# A nanobody against electron transfer flavoprotein regulatory factor 1

The target was electron transfer flavoprotein regulatory factor 1: MKMANSLRGEVLKLYKNLLYLGRDYPKGADYFKKRLKNIFLKNKDVKNPEKIKELIAQGEFVMKELEALYFLRKYRAMKQRYYSDTNKTN

The starting nanobody, numbered sequentially along its chain, was: QVQLQESGGGLVQPGGSLTLSCAASGYTSRITMYGWFRQAPGKENEGVAAITVDGGATTYADSVKGRFTISRDNAKDTVYLRMNSLKPEDTAIYYCASAESRRPGRIDYVYWGQGTQVTVSS

Modelled complex:
């Protein structure tokens, strides 16, 4: 019971963070959000704490992959800015 | 402050291989990601590969997937780019970069190396 409540908080934090990072996903925020929702719904009835911990770790790894992807995509524009006075990479 | 030193560039024939190294020094404990970027003559800077410090998650540009591998020695603050099956279009100055991120989705600082030349030519 106590471990399940703690894991619930971690799952909710993970979901919020993934939604936030998915806003900049190359195929679009709606695409990412729809897939994320389906994955969480698919796993909503998982009760085993060790399986839940595995799912949380997988989600955290996806977060790291997204951050690395965004680093590569964003700082292409940063380097170009040093050669140009104007940067329009919103 | 972080300082980055690239090495391992050079001249190689098409189909050949090189491994680039990037040694980080200074206040490296806050670095959360490393990346390799390249700039060919007359072209825009291109992100090539990146790796996270925590968890070792990697990503690659489509143009190098399957040929290049980024890796990191956790103990030495050193990042590598192993480049196989090199093509003339891989010719560029390769830059190591490091990033500090305090929050998901926000990069607070980026530090750049001076670059190392890779030339793929017969």
């Amino acid at each position: 019971m106590k471990m399940a409540n703690s894991l619930r908080g971690e799952v909710l934090k993970l979901y919020k963070n993934l939604l936030y990072l998915g806003r900049d996903y190359p195929k679009g925020a709606d695409y990412f959000k729809k897939r994320l929702k389906n994955i969480f719904l698919k796993n909503k009835d998982v009760k085993n704490p060790e399986k839940i911990k595995e799912l949380i770790a997988q989600g955290e790894f996806v977060m790291k992959e997204l951050e690395a992807l965004y680093f590569l995509r964003k700082y292409r524009a940063m380097k170009q800015r040093y050669y140009s006075d104007t940067n329009k990479t919103n | 402050q972080v300082q980055l030193q690239e090495s391992g560039g050079g001249l190689v024939q098409p189909g050949g291989s090189l491994t680039l190294s990037c040694a980080a020094s200074g206040y490296t404990s806050r670095i959360t990601m490393y990346g390799w970027f390249r700039q060919a003559p007359g072209k825009e800077n291109e992100g090539v590969a990146a790796i996270t410090v925590d968890g070792g998650a990697t990503t690659y540009a489509d143009s190098v997937k399957g040929r290049f591998t980024i890796s990191r020695d956790n103990a030495k603050d050193t990042v590598y780019l192993r480049m196989n099956s090199l093509k003339p279009e891989d010719t560029a100055i390769y830059y190591c970069a490091s990033a500090e991120s305090r929050r998901p989705g926000r990069i607070d600082y980026v530090y750049w190396g001076q670059g190392t030349q890779v030339t793929v030519s017969s």

All structures and outcomes here were computed by a structure prediction model, not measured, and real binding may differ.

## The CDR2 loop and its surroundings

The first design carried D54V/G56T in CDR2. Binder D54 had packed against target K64 and formed a salt bridge with it, while G56 had grazed target F61. The pair was predicted to be harmless. V54 only brushed K64 and T56 made no lasting contact, suggesting that the salt bridge was dispensable. The starting sequence was kept.

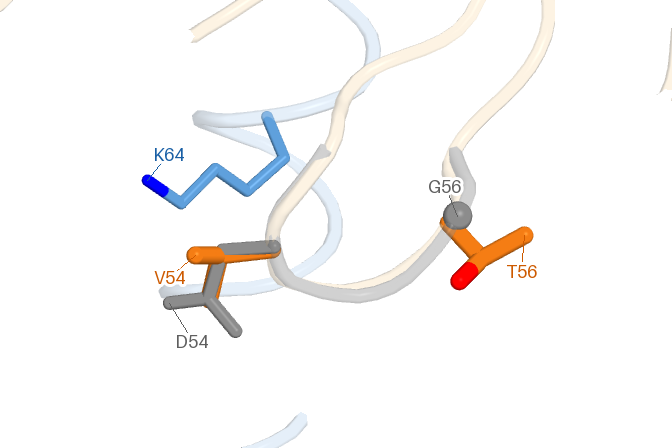
D54V/G56T near target K64, with the old binder laid onto the new pose, old side chains in gray, new ones in orange and target residues in blue. Dashes in these pictures mark polar contacts in a single prediction; the discussion ignores those that don't recur across predictions.

S101N changed a CDR3 serine that had no steady contact with the target. Computed binding stayed about level. N101 just reached target E67, apparently too lightly to matter, and was not retained.

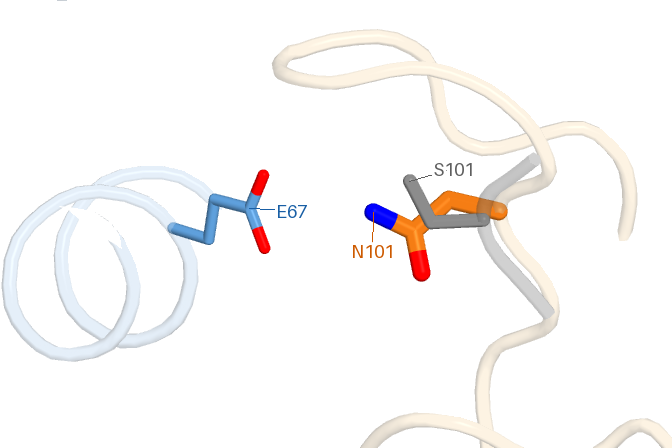
S101N beside target E67.

G55S/S98R altered a CDR2 glycine lying lightly against target F61 and K64, and a CDR3 serine that skimmed target F71. This design was less likely to bind, by the model, and was dropped. With no reliable placement of the nanobody, the contacts offered no explanation, although the long, charged arginine may have been hard to accommodate.

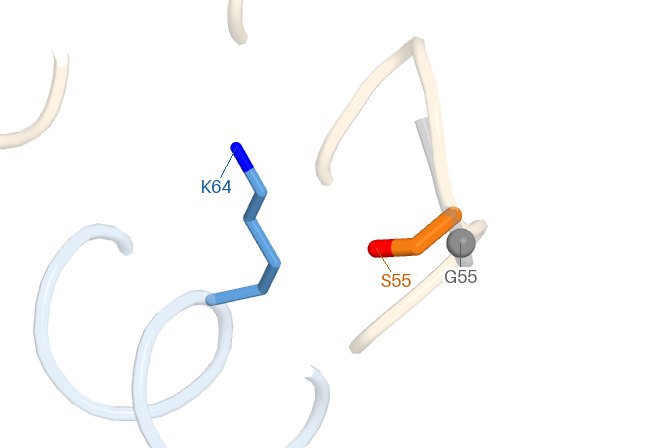
G55S near target K64.

D54N/A57G removed the charge that paired with target K64, along with the CDR2 methyl group that rested on target F61, K64 and E65. The mutations were predicted to destabilize the complex and were discarded. The model could not settle on a binding mode. Since the first design had tolerated losing the charge, the glycine was the likelier cause, perhaps through lost packing and a looser loop.

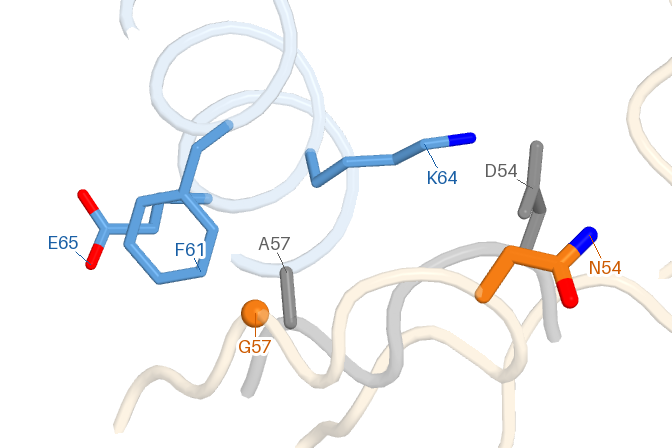
D54N/A57G with target F61, K64 and E65.

In S29G/G55L, the CDR1 serine had lacked stable contact, and G55 had only skimmed target F61 and K64. Computed binding went up, making this the best design so far. G29 stayed clear of the target, while L55 packed against E60, F61 and K64. Leucine can cover both an aromatic ring and the hydrocarbon stems of charged residues, which plausibly explained the gain, though it was not tested alone.

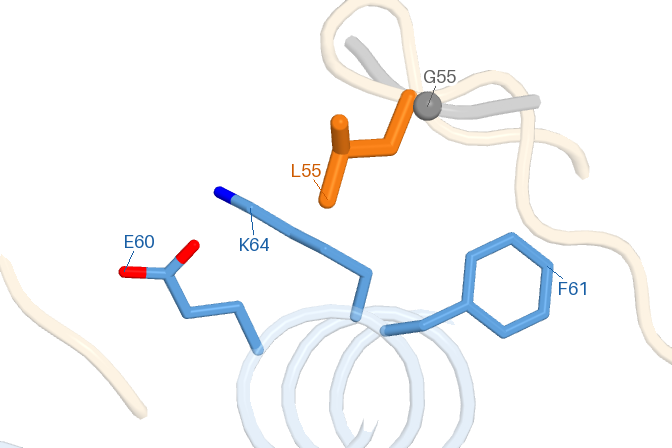
G55L with target E60, F61 and K64.

R30G/D54S was applied to that design, replacing a CDR1 arginine with no regular partner and the aspartate bridged to target K64. The model found it about as likely to bind, and neither mutation was kept. G30 made no steady contact and S54 scarcely met K64. Again the salt bridge seemed to add little, as is common for ion pairs exposed to water.

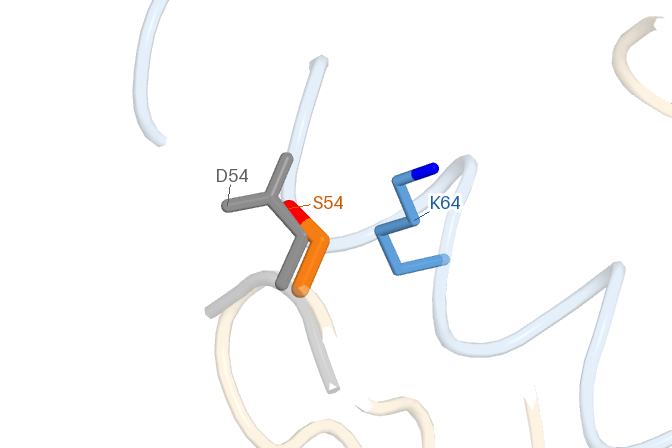
D54S beside target K64.

## The helical face from E60 to L72

M33Y/P104S changed a CDR1 methionine that lay on target E67 and F71, and a CDR3 proline that rested on target L21. The pair was predicted to be harmful and was set aside. Y33 retained the packing and added a hydrogen bond to E67, but S104 lost its hold on the target. Either lost nonpolar contact at 104 or a poorly fitting ring at 33 could have outweighed the new bond.

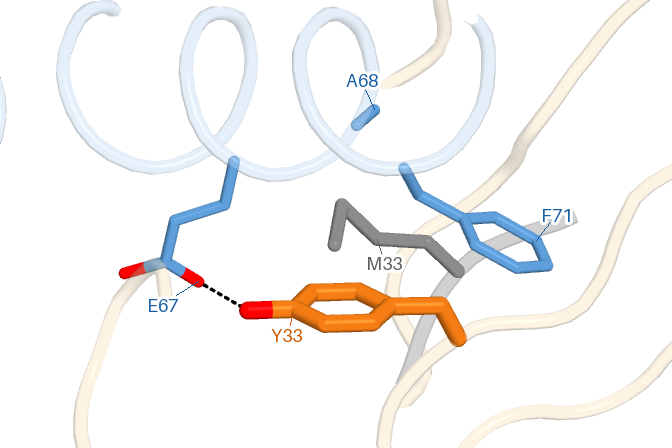
M33Y with target E67, A68 and F71.

T59N/Y109E replaced a CDR2 threonine packed against target A68, L69 and L72, and a CDR3 tyrosine without steady contact. It was predicted to stabilize the complex and became the best design so far, carrying S29G/G55L with it. N59 gave up L72 but kept A68 and L69, and hydrogen-bonded to the backbone of target E65. E109 found no partner. The amide's bond to the relatively fixed main chain was the likelier benefit, although the mutations were not separated.

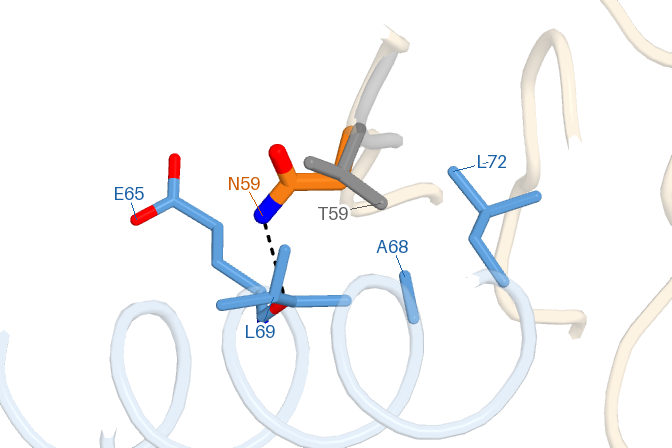
T59N with target E65, A68, L69 and L72.

M33V shortened the CDR1 side chain that spanned target E67 and F71. Computed binding went down, so methionine stayed. V33 still met F71 but no longer reached E67. The site seemed to suit a long, flexible side chain able to lie along both.

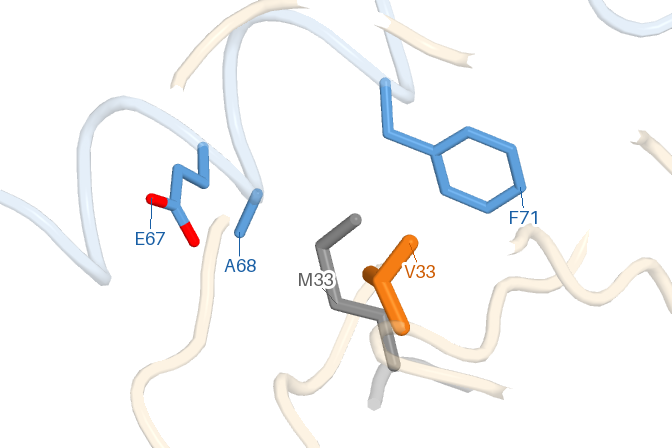
M33V with target E67, A68 and F71.

L55F put an aromatic ring in place of the leucine covering target E60, F61 and K64. The result was less likely to bind, by the model, and was not pursued. F55 touched the same residues, but binder D54 no longer packed on K64. The broader, rigid ring may have disturbed the fit of the neighboring loop.

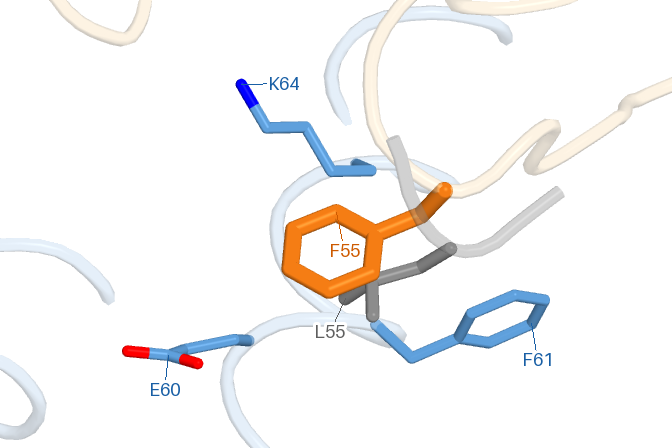
L55F with target E60, F61 and K64.

G56R/A57L enlarged adjacent CDR2 residues: the glycine at the edge of target F61 and the alanine against target F61, K64 and E65. Computed binding fell sharply and the design was abandoned. No dependable pose emerged. Crowding where the loop approached the helix was a plausible cause, but either mutation could have produced it.

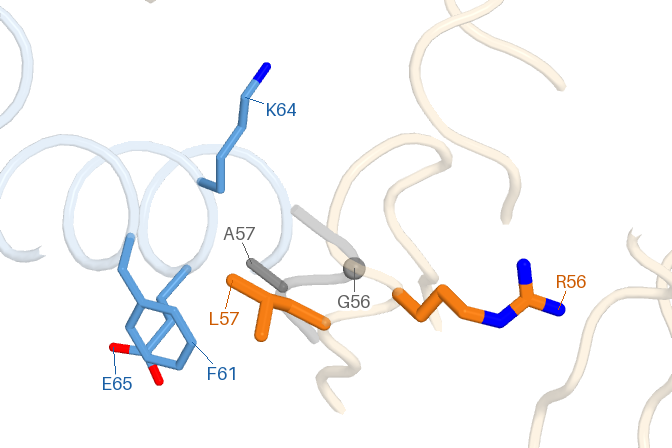
G56R/A57L with target F61, K64 and E65.

T52S/A57M trimmed a CDR2 threonine that packed on target K64 and lengthened the same alanine beside target F61, K64 and E65. It was predicted to be very harmful and was also rejected. S52 still packed on K64, and M57 kept F61 and K64 but lost E65. That modest change hardly explained so large a drop. Together with the glycine and leucine designs, it hinted at a space sized for alanine, though each had included another mutation.

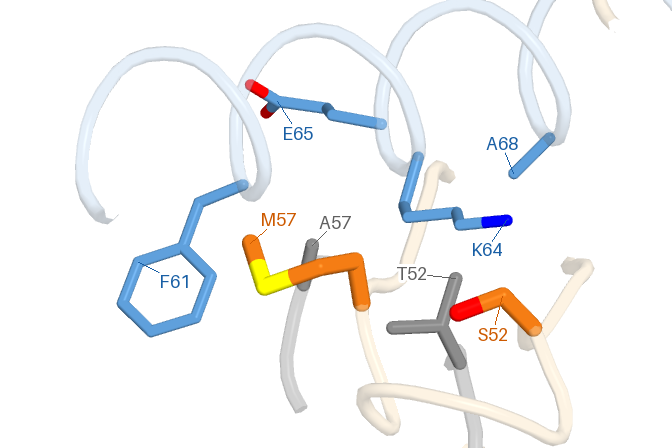
T52S/A57M with target F61, K64, E65 and A68.

## CDR3 and the helix bearing Y20

P104I replaced the CDR3 proline, which in the best design so far only grazed target Y20, L21 and E67. This single mutation was predicted to be helpful and was carried into all subsequent designs. I104 packed against target N17, Y20 and L21. Its branched hydrocarbon probably reached nonpolar surface that the compact proline had left uncovered, extending the grip on a second helix. This also fitted the loss of contact seen earlier with serine.

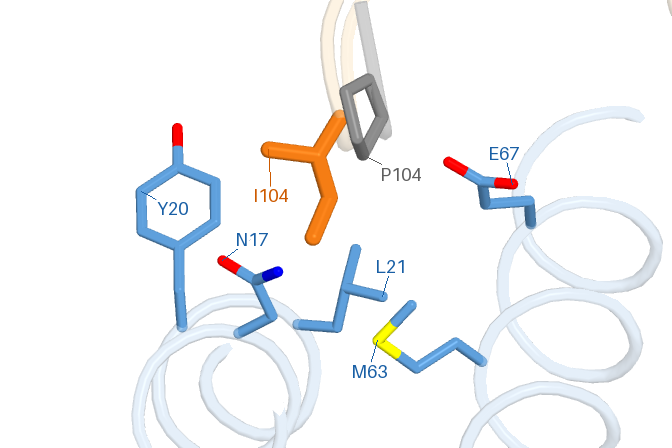
P104I with target N17, Y20, L21, M63 and E67.

## Around K64, A68 and F71

A50E introduced a charge at the base of CDR2, where alanine had sat against target A68 and L72. The model made this design far less likely to bind, and alanine was retained. It gave no trustworthy arrangement of the complex. Glutamate was probably too large for the space and costly to strip of water against a nonpolar patch.

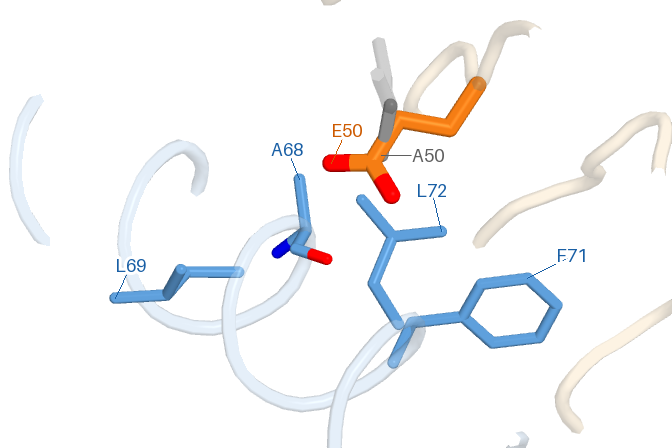
A50E with target A68, L69, F71 and L72.

T52S/N59S shortened the threonine on target K64 and the asparagine that bonded to the target E65 backbone and packed on A68 and L69. Computed binding declined, and both mutations were left behind. S52 now only brushed K64, while S59 kept the packing but lacked the hydrogen bond. Serine was presumably too short to reach the backbone, though the missing methyl at 52 may also have mattered.

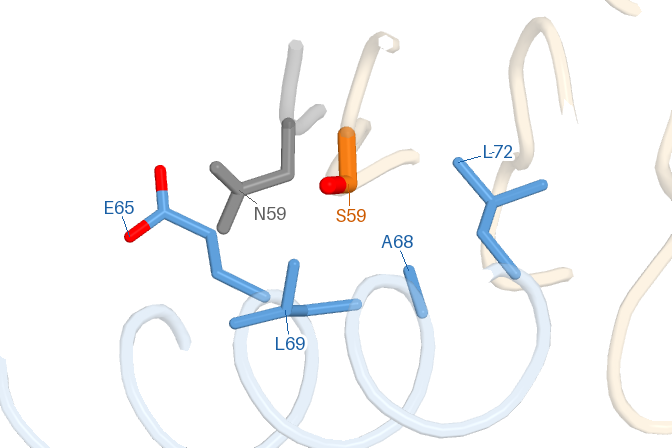
N59S with target E65, A68, L69 and L72.

T52V/L55Q removed the hydroxyl from the residue against target K64 and made the one covering target E60, F61 and K64 polar. The combination was predicted to destabilize the complex and was not adopted. V52 maintained its contact, but Q55 lost E60, and binder D54 stopped packing on K64. Glutamine may have covered this patch less well than leucine, although the valine could have shared responsibility.

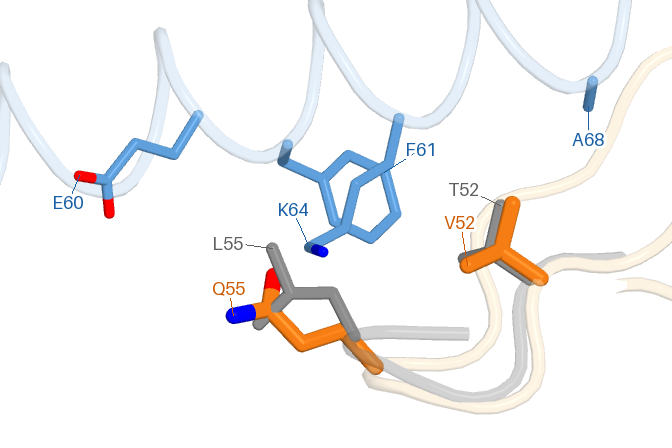
T52V/L55Q with target E60, F61, K64 and A68.

N59G/A99G removed the side chain that engaged target E65, A68 and L69, and a CDR3 methyl that rested on target F71. This was predicted to be harmful, leaving the best design so far unchanged. G59 lost the hydrogen bond and merely skimmed A68 and L72. G99 hardly reached F71, and binder V110 also stopped packing on it. Binder M33 gained target A68, and framework W112 gained target K79 and Y82, but these additions apparently could not compensate.

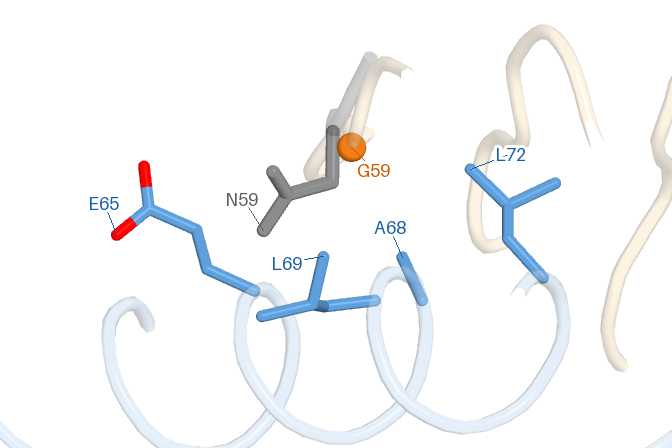
N59G with target E65, A68, L69 and L72.

G35S/T52L added bulk to a CDR1 glycine just touching target F71 and to the threonine on target K64. Computed binding dropped steeply, and the pair was discarded. The nanobody could not be placed with confidence, so the cause remained uncertain. Either side chain might have crowded the helix or the binder's own loops.

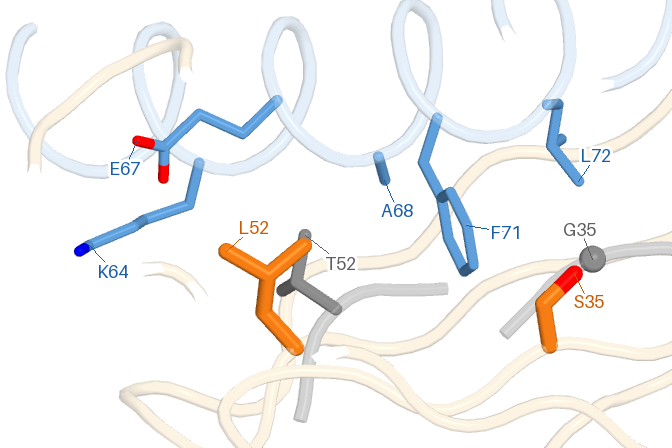
G35S/T52L with target K64, E67, A68, F71 and L72.

## The aromatic patch at F71 and Y75

I107E/V110Y changed CDR3 residues that had both packed against target F71 and Y75. The design was less likely to bind, by the model, and was not kept. E107 had no lasting contact, Y110 lay on F71 and M78, and the nanobody shifted. Binder M33, F37 and N45 picked up target A68, M78 and Y75, respectively, while binder I104 lost target N17. A charge beside the rings, extra bulk, or both probably disrupted the original nonpolar fit.

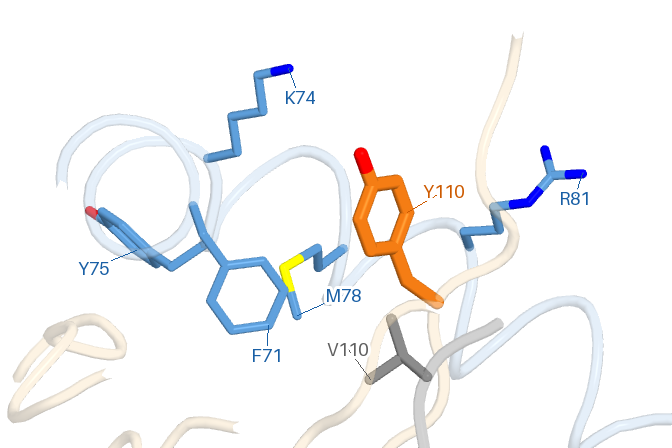
V110Y with target F71, K74, Y75, M78 and R81.

## What the target wants from a binder

The best design overall combined S29G/G55L/T59N/P104I/Y109E. It was far more likely to bind than the start, by the model, although its predicted interface carried only moderate confidence.

Its sequence was: QVQLQESGGGLVQPGGSLTLSCAASGYTGRITMYGWFRQAPGKENEGVAAITVDLGATNYADSVKGRFTISRDNAKDTVYLRMNSLKPEDTAIYYCASAESRRIGRIDEVYWGQGTQVTVSS

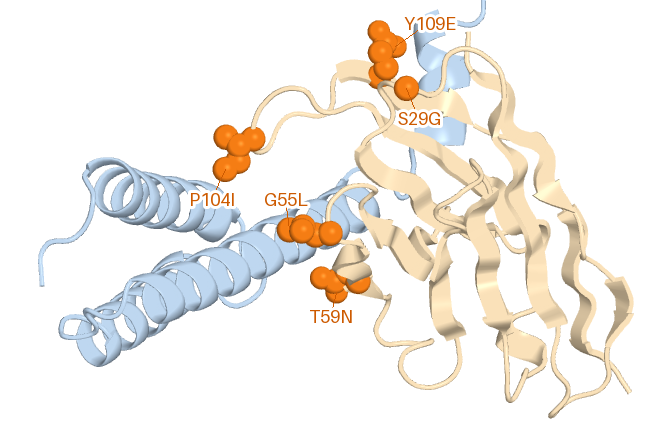
The whole final complex, with the target in pale blue, the binder in pale orange and side chains differing from the start as orange spheres.

The predictions favored nonpolar coverage of target F71, L72 and Y75, supplied by binder M33, F37, A50, A99, I107, V110 and W112, although F37 and W112 were never varied. Along the target helix, they favored leucine at binder position 55 over E60, F61 and K64, asparagine at 59 to reach the E65 backbone, and methionine at 33 to span E67 and F71. Isoleucine at 104, against target N17, Y20 and L21, gave the only predicted gain traced to a single mutation.

Close approaches appeared to suit small side chains: alanine at binder positions 50 and 57 and threonine at 52, with the evidence for the last two coming only from paired mutations. The salt bridge to target K64 seemed optional. The predictions argued against glutamate at 50, valine at 33 and phenylalanine at 55. Less directly, they disfavored added bulk at 52 or 57, glycine in place of packed side chains, and a charge against target F71 and Y75.